# Side-chain changes in a minibinder against a Bombilactobacillus bombi XRE regulator

The target was an XRE family transcriptional regulator from Bombilactobacillus bombi, or possibly one domain of it: MTINQLLCKERKKQHLSVRKLAEIIQIKYDYFVSKSTLNYIEQPGKGIDAKLLFILIDYYQLDIVKIQNIFLAEKNKKNSHKE

The starting design was a 66-residue minibinder: QNIEDLEKRYNELKELQKKYPNSPDGGILSLAFAFAEEALKDGDEEEFEEFLEVAEELIEKAAKKQ

The site was a largely helical surface of the target, with a hydrophobic stretch formed by A50, L53, F54, I57, I64, I67, F71 and L72. Polar and charged target residues bordered it, including D49, K51, D58, Q68 and K75. The binder covered this surface with its second and third helices.

Every structure and every effect on binding described here was predicted by computation, and none was measured. Each trial modified the current lead, meaning the best design up to that point.

## Trial 1: G27L, E47P and F51M

In the starting binder, G27 grazed target I64, E47 formed a salt bridge with target K75, and F51 rested against target A50 and F54. With all three changed, computed binding went down sharply, and the starting design was retained.

The variant could not be placed reliably on the target. Proline may have disrupted helix 3, but crowding at position 27 or loss of the ring at 51 could also have mattered.

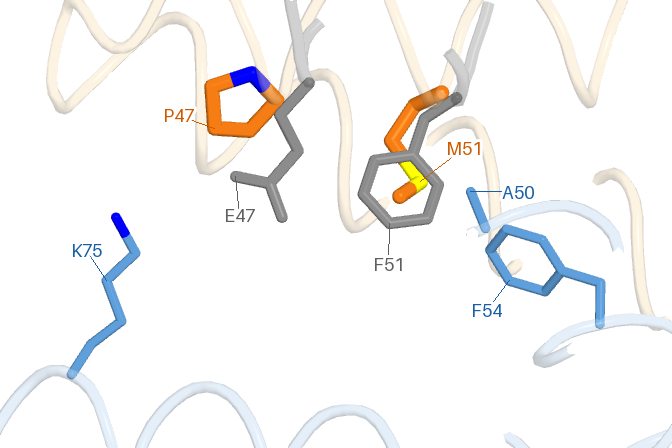
F51M and E47P are shown with old side chains in gray, new ones in orange, and target A50, F54 and K75 in blue. Dashes in these pictures mark polar contacts in a single prediction; the text counts only contacts that most of the models share.

## Trial 2: L58Y

Binder L58, in helix 3, had no consistent contact with the target. Tyrosine there was predicted to improve binding, and this variant became the current lead.

The new ring lightly touched target F54 and D58. Its longer reach probably extended the interface, although such faint contacts offer only a partial explanation.

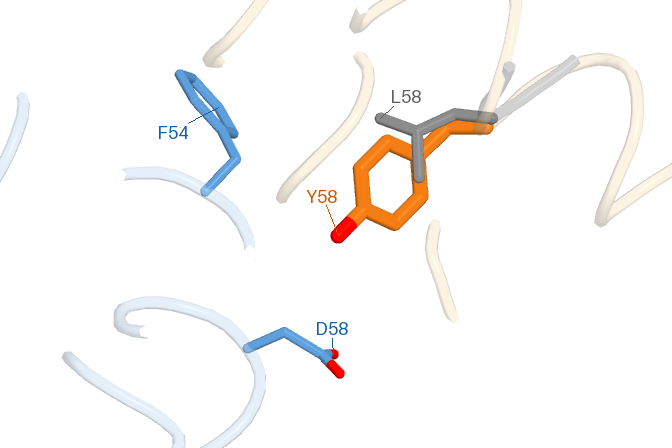
L58Y is shown beside target F54 and D58.

## Trial 3: I28Y

Binder I28, in helix 2, lay against target F54, I57, D58 and I64. Predicted affinity increased when it became tyrosine, and the change was carried forward.

Y28 kept those neighbors and added a hydrogen bond to target D58. Tyrosine plausibly suited this boundary because its ring could cover hydrophobic surface while its hydroxyl met the carboxylate. Nearby, binder Y58 settled against target F54 and binder F51 reached target L53. Binder D25 no longer sat close to the like-charged target D58, though a similar pairing appeared between binder E50 and target D49.

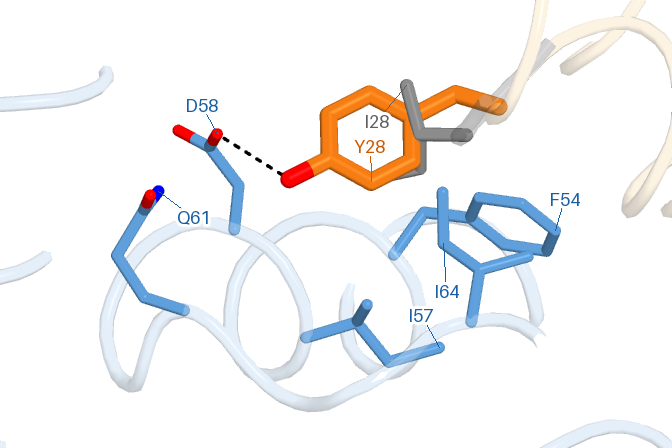
I28Y is shown with target F54, I57, D58, Q61 and I64.

## Trial 4: Y28F, A32G, F35A and E38L

These changes all fell in helix 2, where Y28 bonded to target D58 and A32 met target F54. Binder F35 covered target L53, F54, I67 and F71, while binder E38 lay along target F71 and L72. The combination was strongly disfavored by the calculation and was dropped.

F28 kept its packing without the hydrogen bond, G32 only brushed target F54, and A35 retained just target F71. L38 added contact with target K75. The thinner packing and missing bond likely outweighed that addition, and glycine may also have loosened the helix.

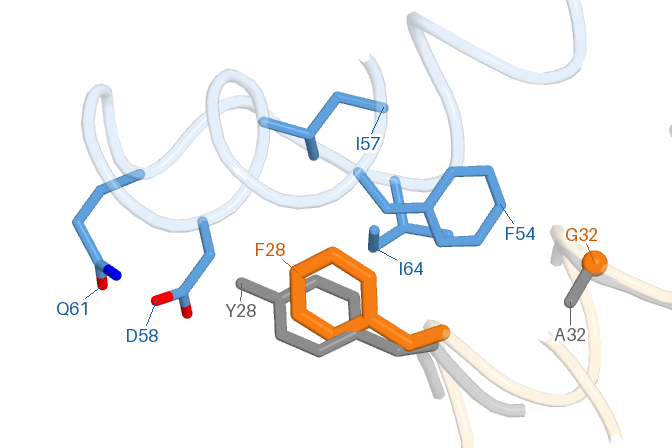
Y28F and A32G are shown with target F54, I57, D58, Q61 and I64.

## Trial 5: F51W

Binder F51 sat against target A50, L53 and F54. Enlarging it to tryptophan made the modelled interface deteriorate severely, so phenylalanine stayed.

W51 touched the same target residues, but binder F35 lost contact with target I67. The bulkier ring may have disturbed neighboring packing, though the contacts alone do not explain so large a decline.

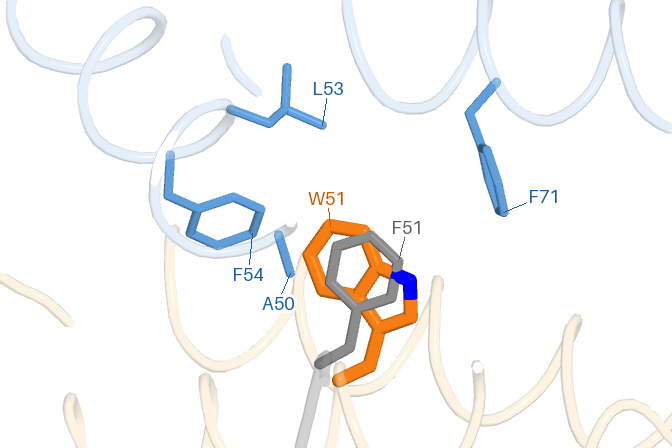
F51W is shown among target A50, L53, F54 and F71.

## Trial 6: Y28F, L31R, F51L and E57S

Before these changes, binder Y28 bonded to target D58 and binder L31 contacted target F54, I64 and Q68. In helix 3, F51 covered target A50, L53 and F54, and E57 formed a salt bridge with target K51. Predicted affinity decreased steeply, leaving the current lead in place.

No dependable binding arrangement emerged. Putting arginine's charge against hydrophobic surface was one likely cost, but it cannot be separated from removing the hydroxyl at 28, the ring at 51 and the charge at 57.

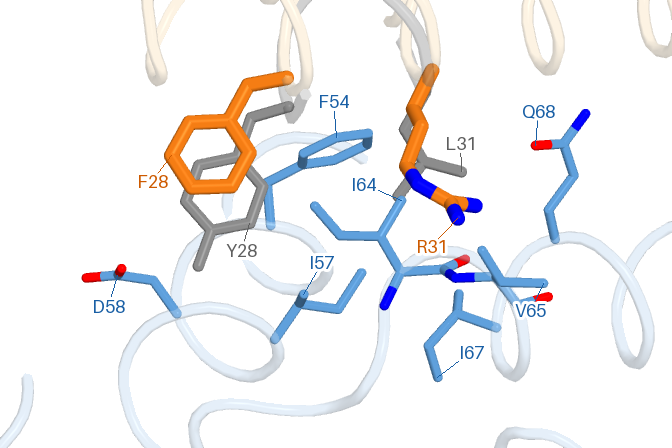
Y28F and L31R are overlaid on the earlier design's pose, near target F54, I57, D58, I64 and Q68.

## Trial 7: Y28F, L31N, A34G and D42E

Binder Y28 and L31 both lay against target F54 and I64. Farther along helix 2, A34 skimmed target Q68 and D42 formed a salt bridge with target K75. Together the changes were predicted to impair binding greatly, and none was kept.

The variant's position was too uncertain to assign contacts. Asparagine is costly to bury without hydrogen-bond partners and glycine tends to destabilize helices, so either could have contributed, as could the missing tyrosine hydroxyl.

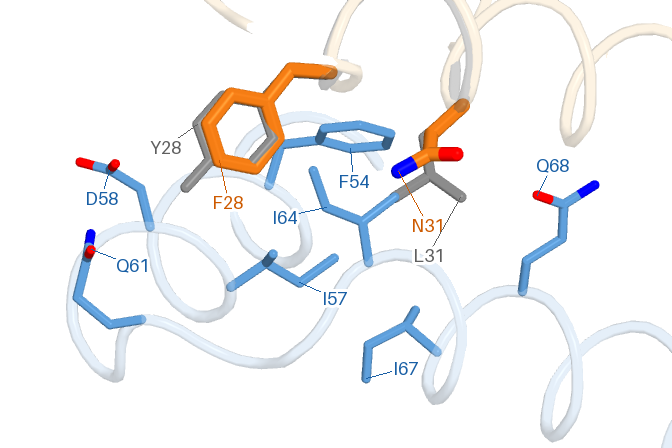
Y28F and L31N are laid onto the earlier design's pose beside target F54, I57, D58, I64 and Q68.

## Trial 8: G27H, A32M, A34R and E50F

The small binder residues G27 and A34 lightly touched target I64 and Q68, respectively, and A32 sat against target F54. Binder E50 was near the similarly charged target D49. The calculation heavily disfavored this set, and the current lead was unchanged.

Again, no trustworthy complex was obtained. Larger side chains at the small positions may have kept helix 2 from seating, obscuring any benefit of removing the charge repulsion.

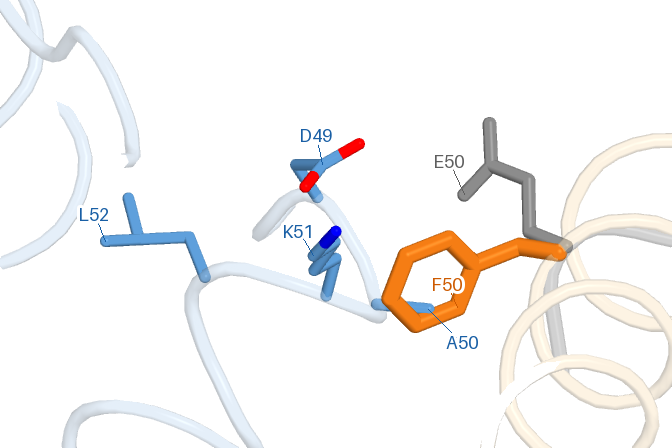
E50F is superimposed on the earlier design's pose with target D49, A50, K51 and L52.

## Trial 9: L31V, A32L, D42G and E50K

Binder L31 and A32 shared target F54, D42 paired with target K75, and E50 neighbored target D49. Computed binding went down with these changes, and they were discarded.

V31 and L32 kept their predecessors' partners. G42 lost the salt bridge and only grazed target N79, while K50 brushed target D49 and A50 without forming one. Binder F35 and F51 both lost target L53, gaining target Q68 and F71, respectively. Shifted packing and the missing bridge were plausible causes, though neither was isolated.

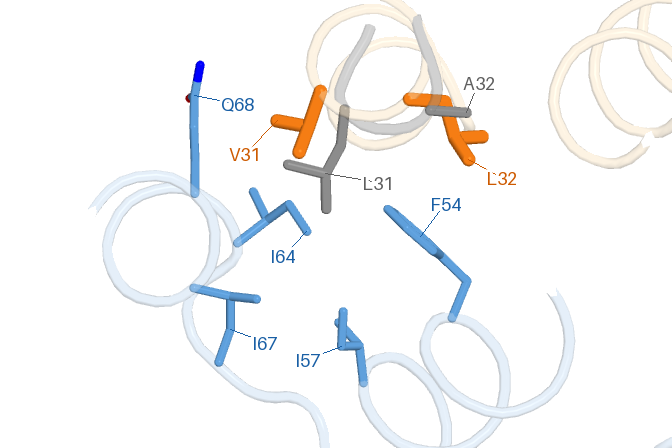
L31V and A32L are shown with target F54, I57, I64, I67 and Q68.

## Trial 10: A34T, F35L and A39S

In helix 2, A34 just reached target Q68, F35 spanned target L53, F54, I67 and F71, and A39 had no regular partner. The modelled interface improved, and all three changes entered the current lead.

T34 made fuller contact with target Q68, L35 covered target F54 and F71, and S39 brushed target F71. Binder E50 also gained a hydrogen bond to the backbone of target A50, and binder F51 reached target F71. This suggested a better fit across both helices, without singling out one change.

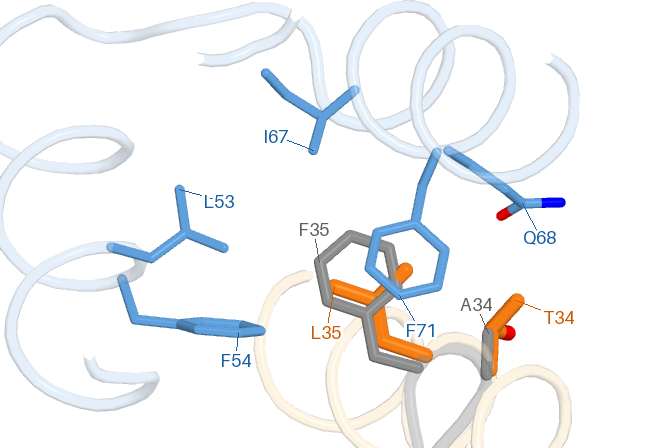
F35L and A34T are shown against target L53, F54, I67, Q68 and F71.

## Trial 11: E47D

Binder E47 leaned on target F71 and formed a salt bridge with target K75. Shortening it to aspartate left predicted affinity about the same, and E47 was retained.

D47 had no persistent target contact, and binder V54 lost contact with target K51. The bridge apparently contributed little, perhaps because water competes well for charges at an interface's edge.

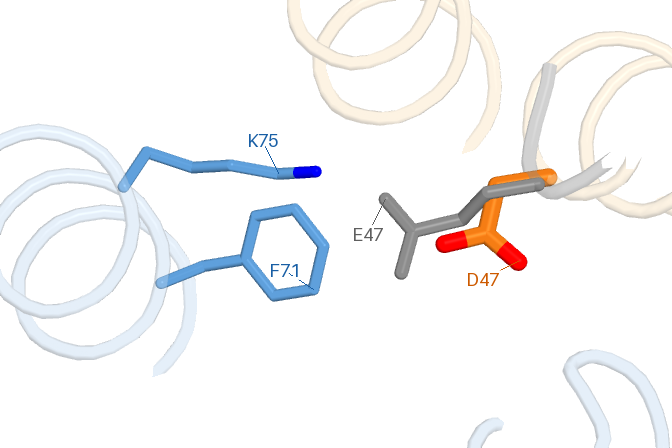
E47D is shown near target F71 and K75.

## Trial 12: L35F

Binder L35, which touched target F54 and F71, was returned to phenylalanine. Computed binding was essentially unchanged, so leucine stayed.

F35 additionally reached target L53, I67 and Q68, while binder L31 lost target I67. Either hydrophobic side chain seemed adequate, despite the ring's wider reach. By inference, the gain in trial 10 owed more to A34T, A39S or both than to F35L.

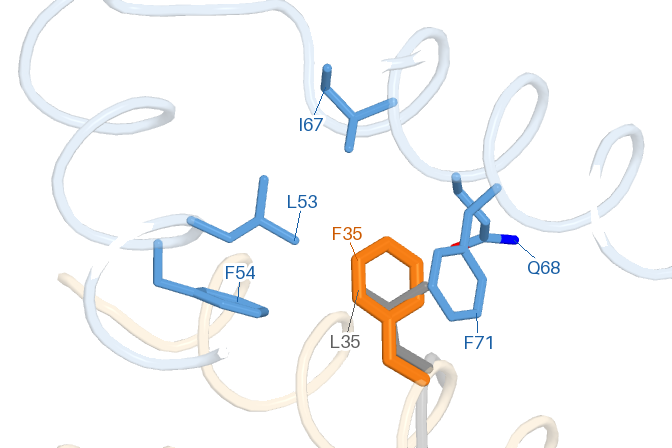
L35F is shown with target L53, F54, I67, Q68 and F71.

## Trial 13: S30A, E38V, D42M and E53D

Binder E38 lay against target F71 and L72, and D42 now formed salt bridges with target K75 and K78. Binder S30 and E53 lacked stable target contacts. This combination was favored by the calculation and became the current lead.

V38 contacted target F71, L72 and K75, and M42 lay along target K75 and N79. A30 and D53 stayed out of contact. Nonpolar packing, including against lysine's long hydrocarbon stem, may have more than repaid the lost bridges. Alanine at 30 could also have stabilized helix 2.

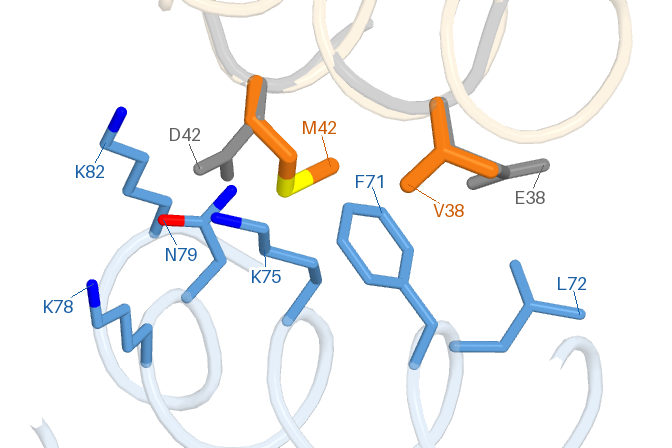
E38V and D42M are shown with target F71, L72, K75, K78 and N79.

## Trial 14: Y28D

Binder Y28 covered target F54, I57 and I64 and hydrogen-bonded to target D58. Aspartate in its place sent computed binding far down and was rejected.

D28 lost the packing and the bond, and it put a negative charge beside target D58. Uncovered hydrophobic surface and repulsion probably both contributed.

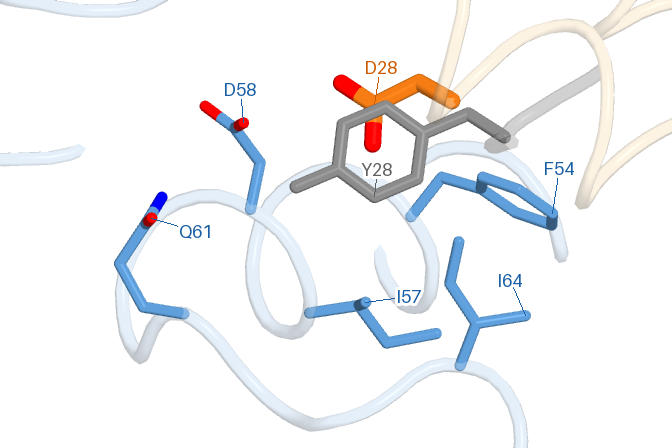
Y28D is shown beside target F54, I57, D58, Q61 and I64.

## Trial 15: L40K

Binder L40 belonged to helix 2 but made no sustained contact with the target. The calculation was roughly indifferent to lysine, which was not adopted.

K40 found no target partner either, which likely explained why the added charge mattered so little.

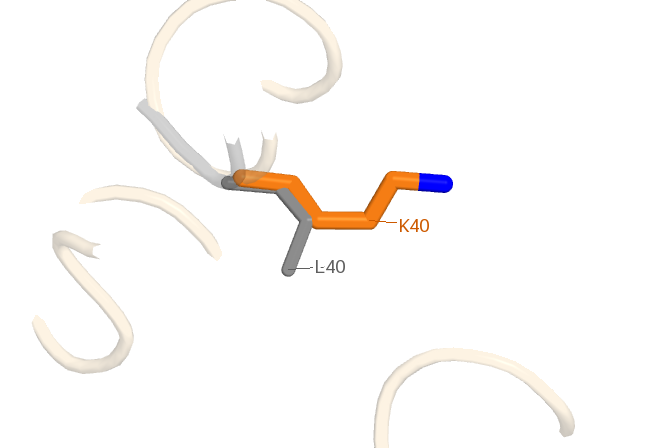
L40K is shown with no target residue close enough to draw.

## Trial 16: L6M

Binder L6 sat in helix 1, away from the target. Predicted affinity held about level with methionine, and the current lead kept leucine.

M6 remained outside the interface. Binder E47 picked up contact with target F71, apparently with little consequence.

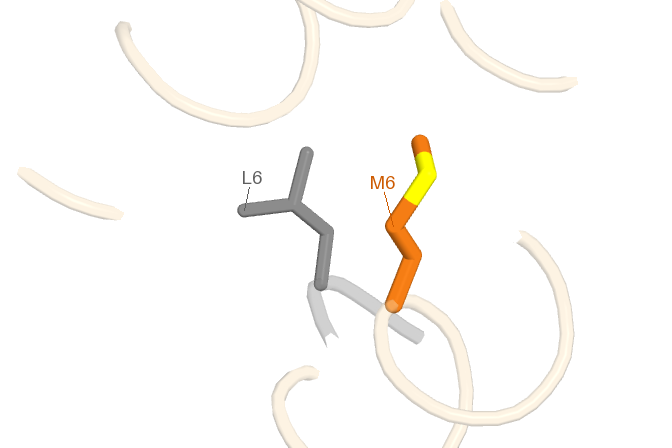
L6M is shown without any target residue in drawing range.

## Trial 17: E7T

Binder E7, also in helix 1, did not engage the target. Threonine made no appreciable difference to computed binding and was not carried forward.

T7 was likewise out of reach, so the lost charge presumably had little bearing on the interface.

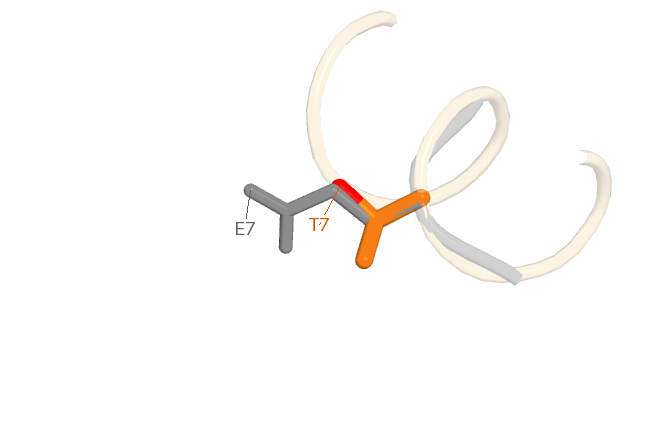
E7T is shown with no target residue near enough to appear.

## The final design and what the predictions favor

The best design came from trial 13 and carried I28Y, S30A, A34T, F35L, E38V, A39S, D42M, E53D and L58Y. Its computed binding was far better than the starting design's, and its interface was modelled with confidence.

Final sequence: QNIEDLEKRYNELKELQKKYPNSPDGGYLALAFTLAEVSLKMGDEEEFEEFLDVAEEYIEKAAKKQ

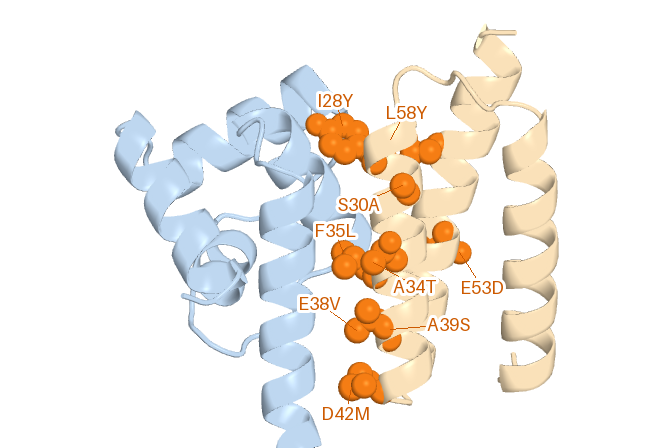
The final complex is shown with the target in pale blue, the binder in pale orange, and side chains that differ from the start as orange spheres.

The predictions favor hydrophobic coverage of target F54 and F71, supplied mainly by binder positions 28, 31, 32, 35, 38, 51 and 54. Single changes give the clearest guidance: tyrosine at 28 to pack and bond to target D58, tyrosine at 58 to reach target F54, and phenylalanine over tryptophan at 51. Position 35 accepts leucine or phenylalanine.

Grouped changes more tentatively support leucine at binder 31, alanine at 32, threonine at 34 with serine at 39, and nonpolar side chains at 38 and 42 beside target K75. Binder E47 and E57 retained salt bridges to target K75 and K51, although the first appeared dispensable.

The calculations argue against aspartate at binder 28 and tryptophan at 51. They also disfavored every combination that put a polar residue at 31, added bulk at 27 or 32, or introduced glycine or proline into the contacting helices. The single changes tried away from the interface left predicted binding about where it was.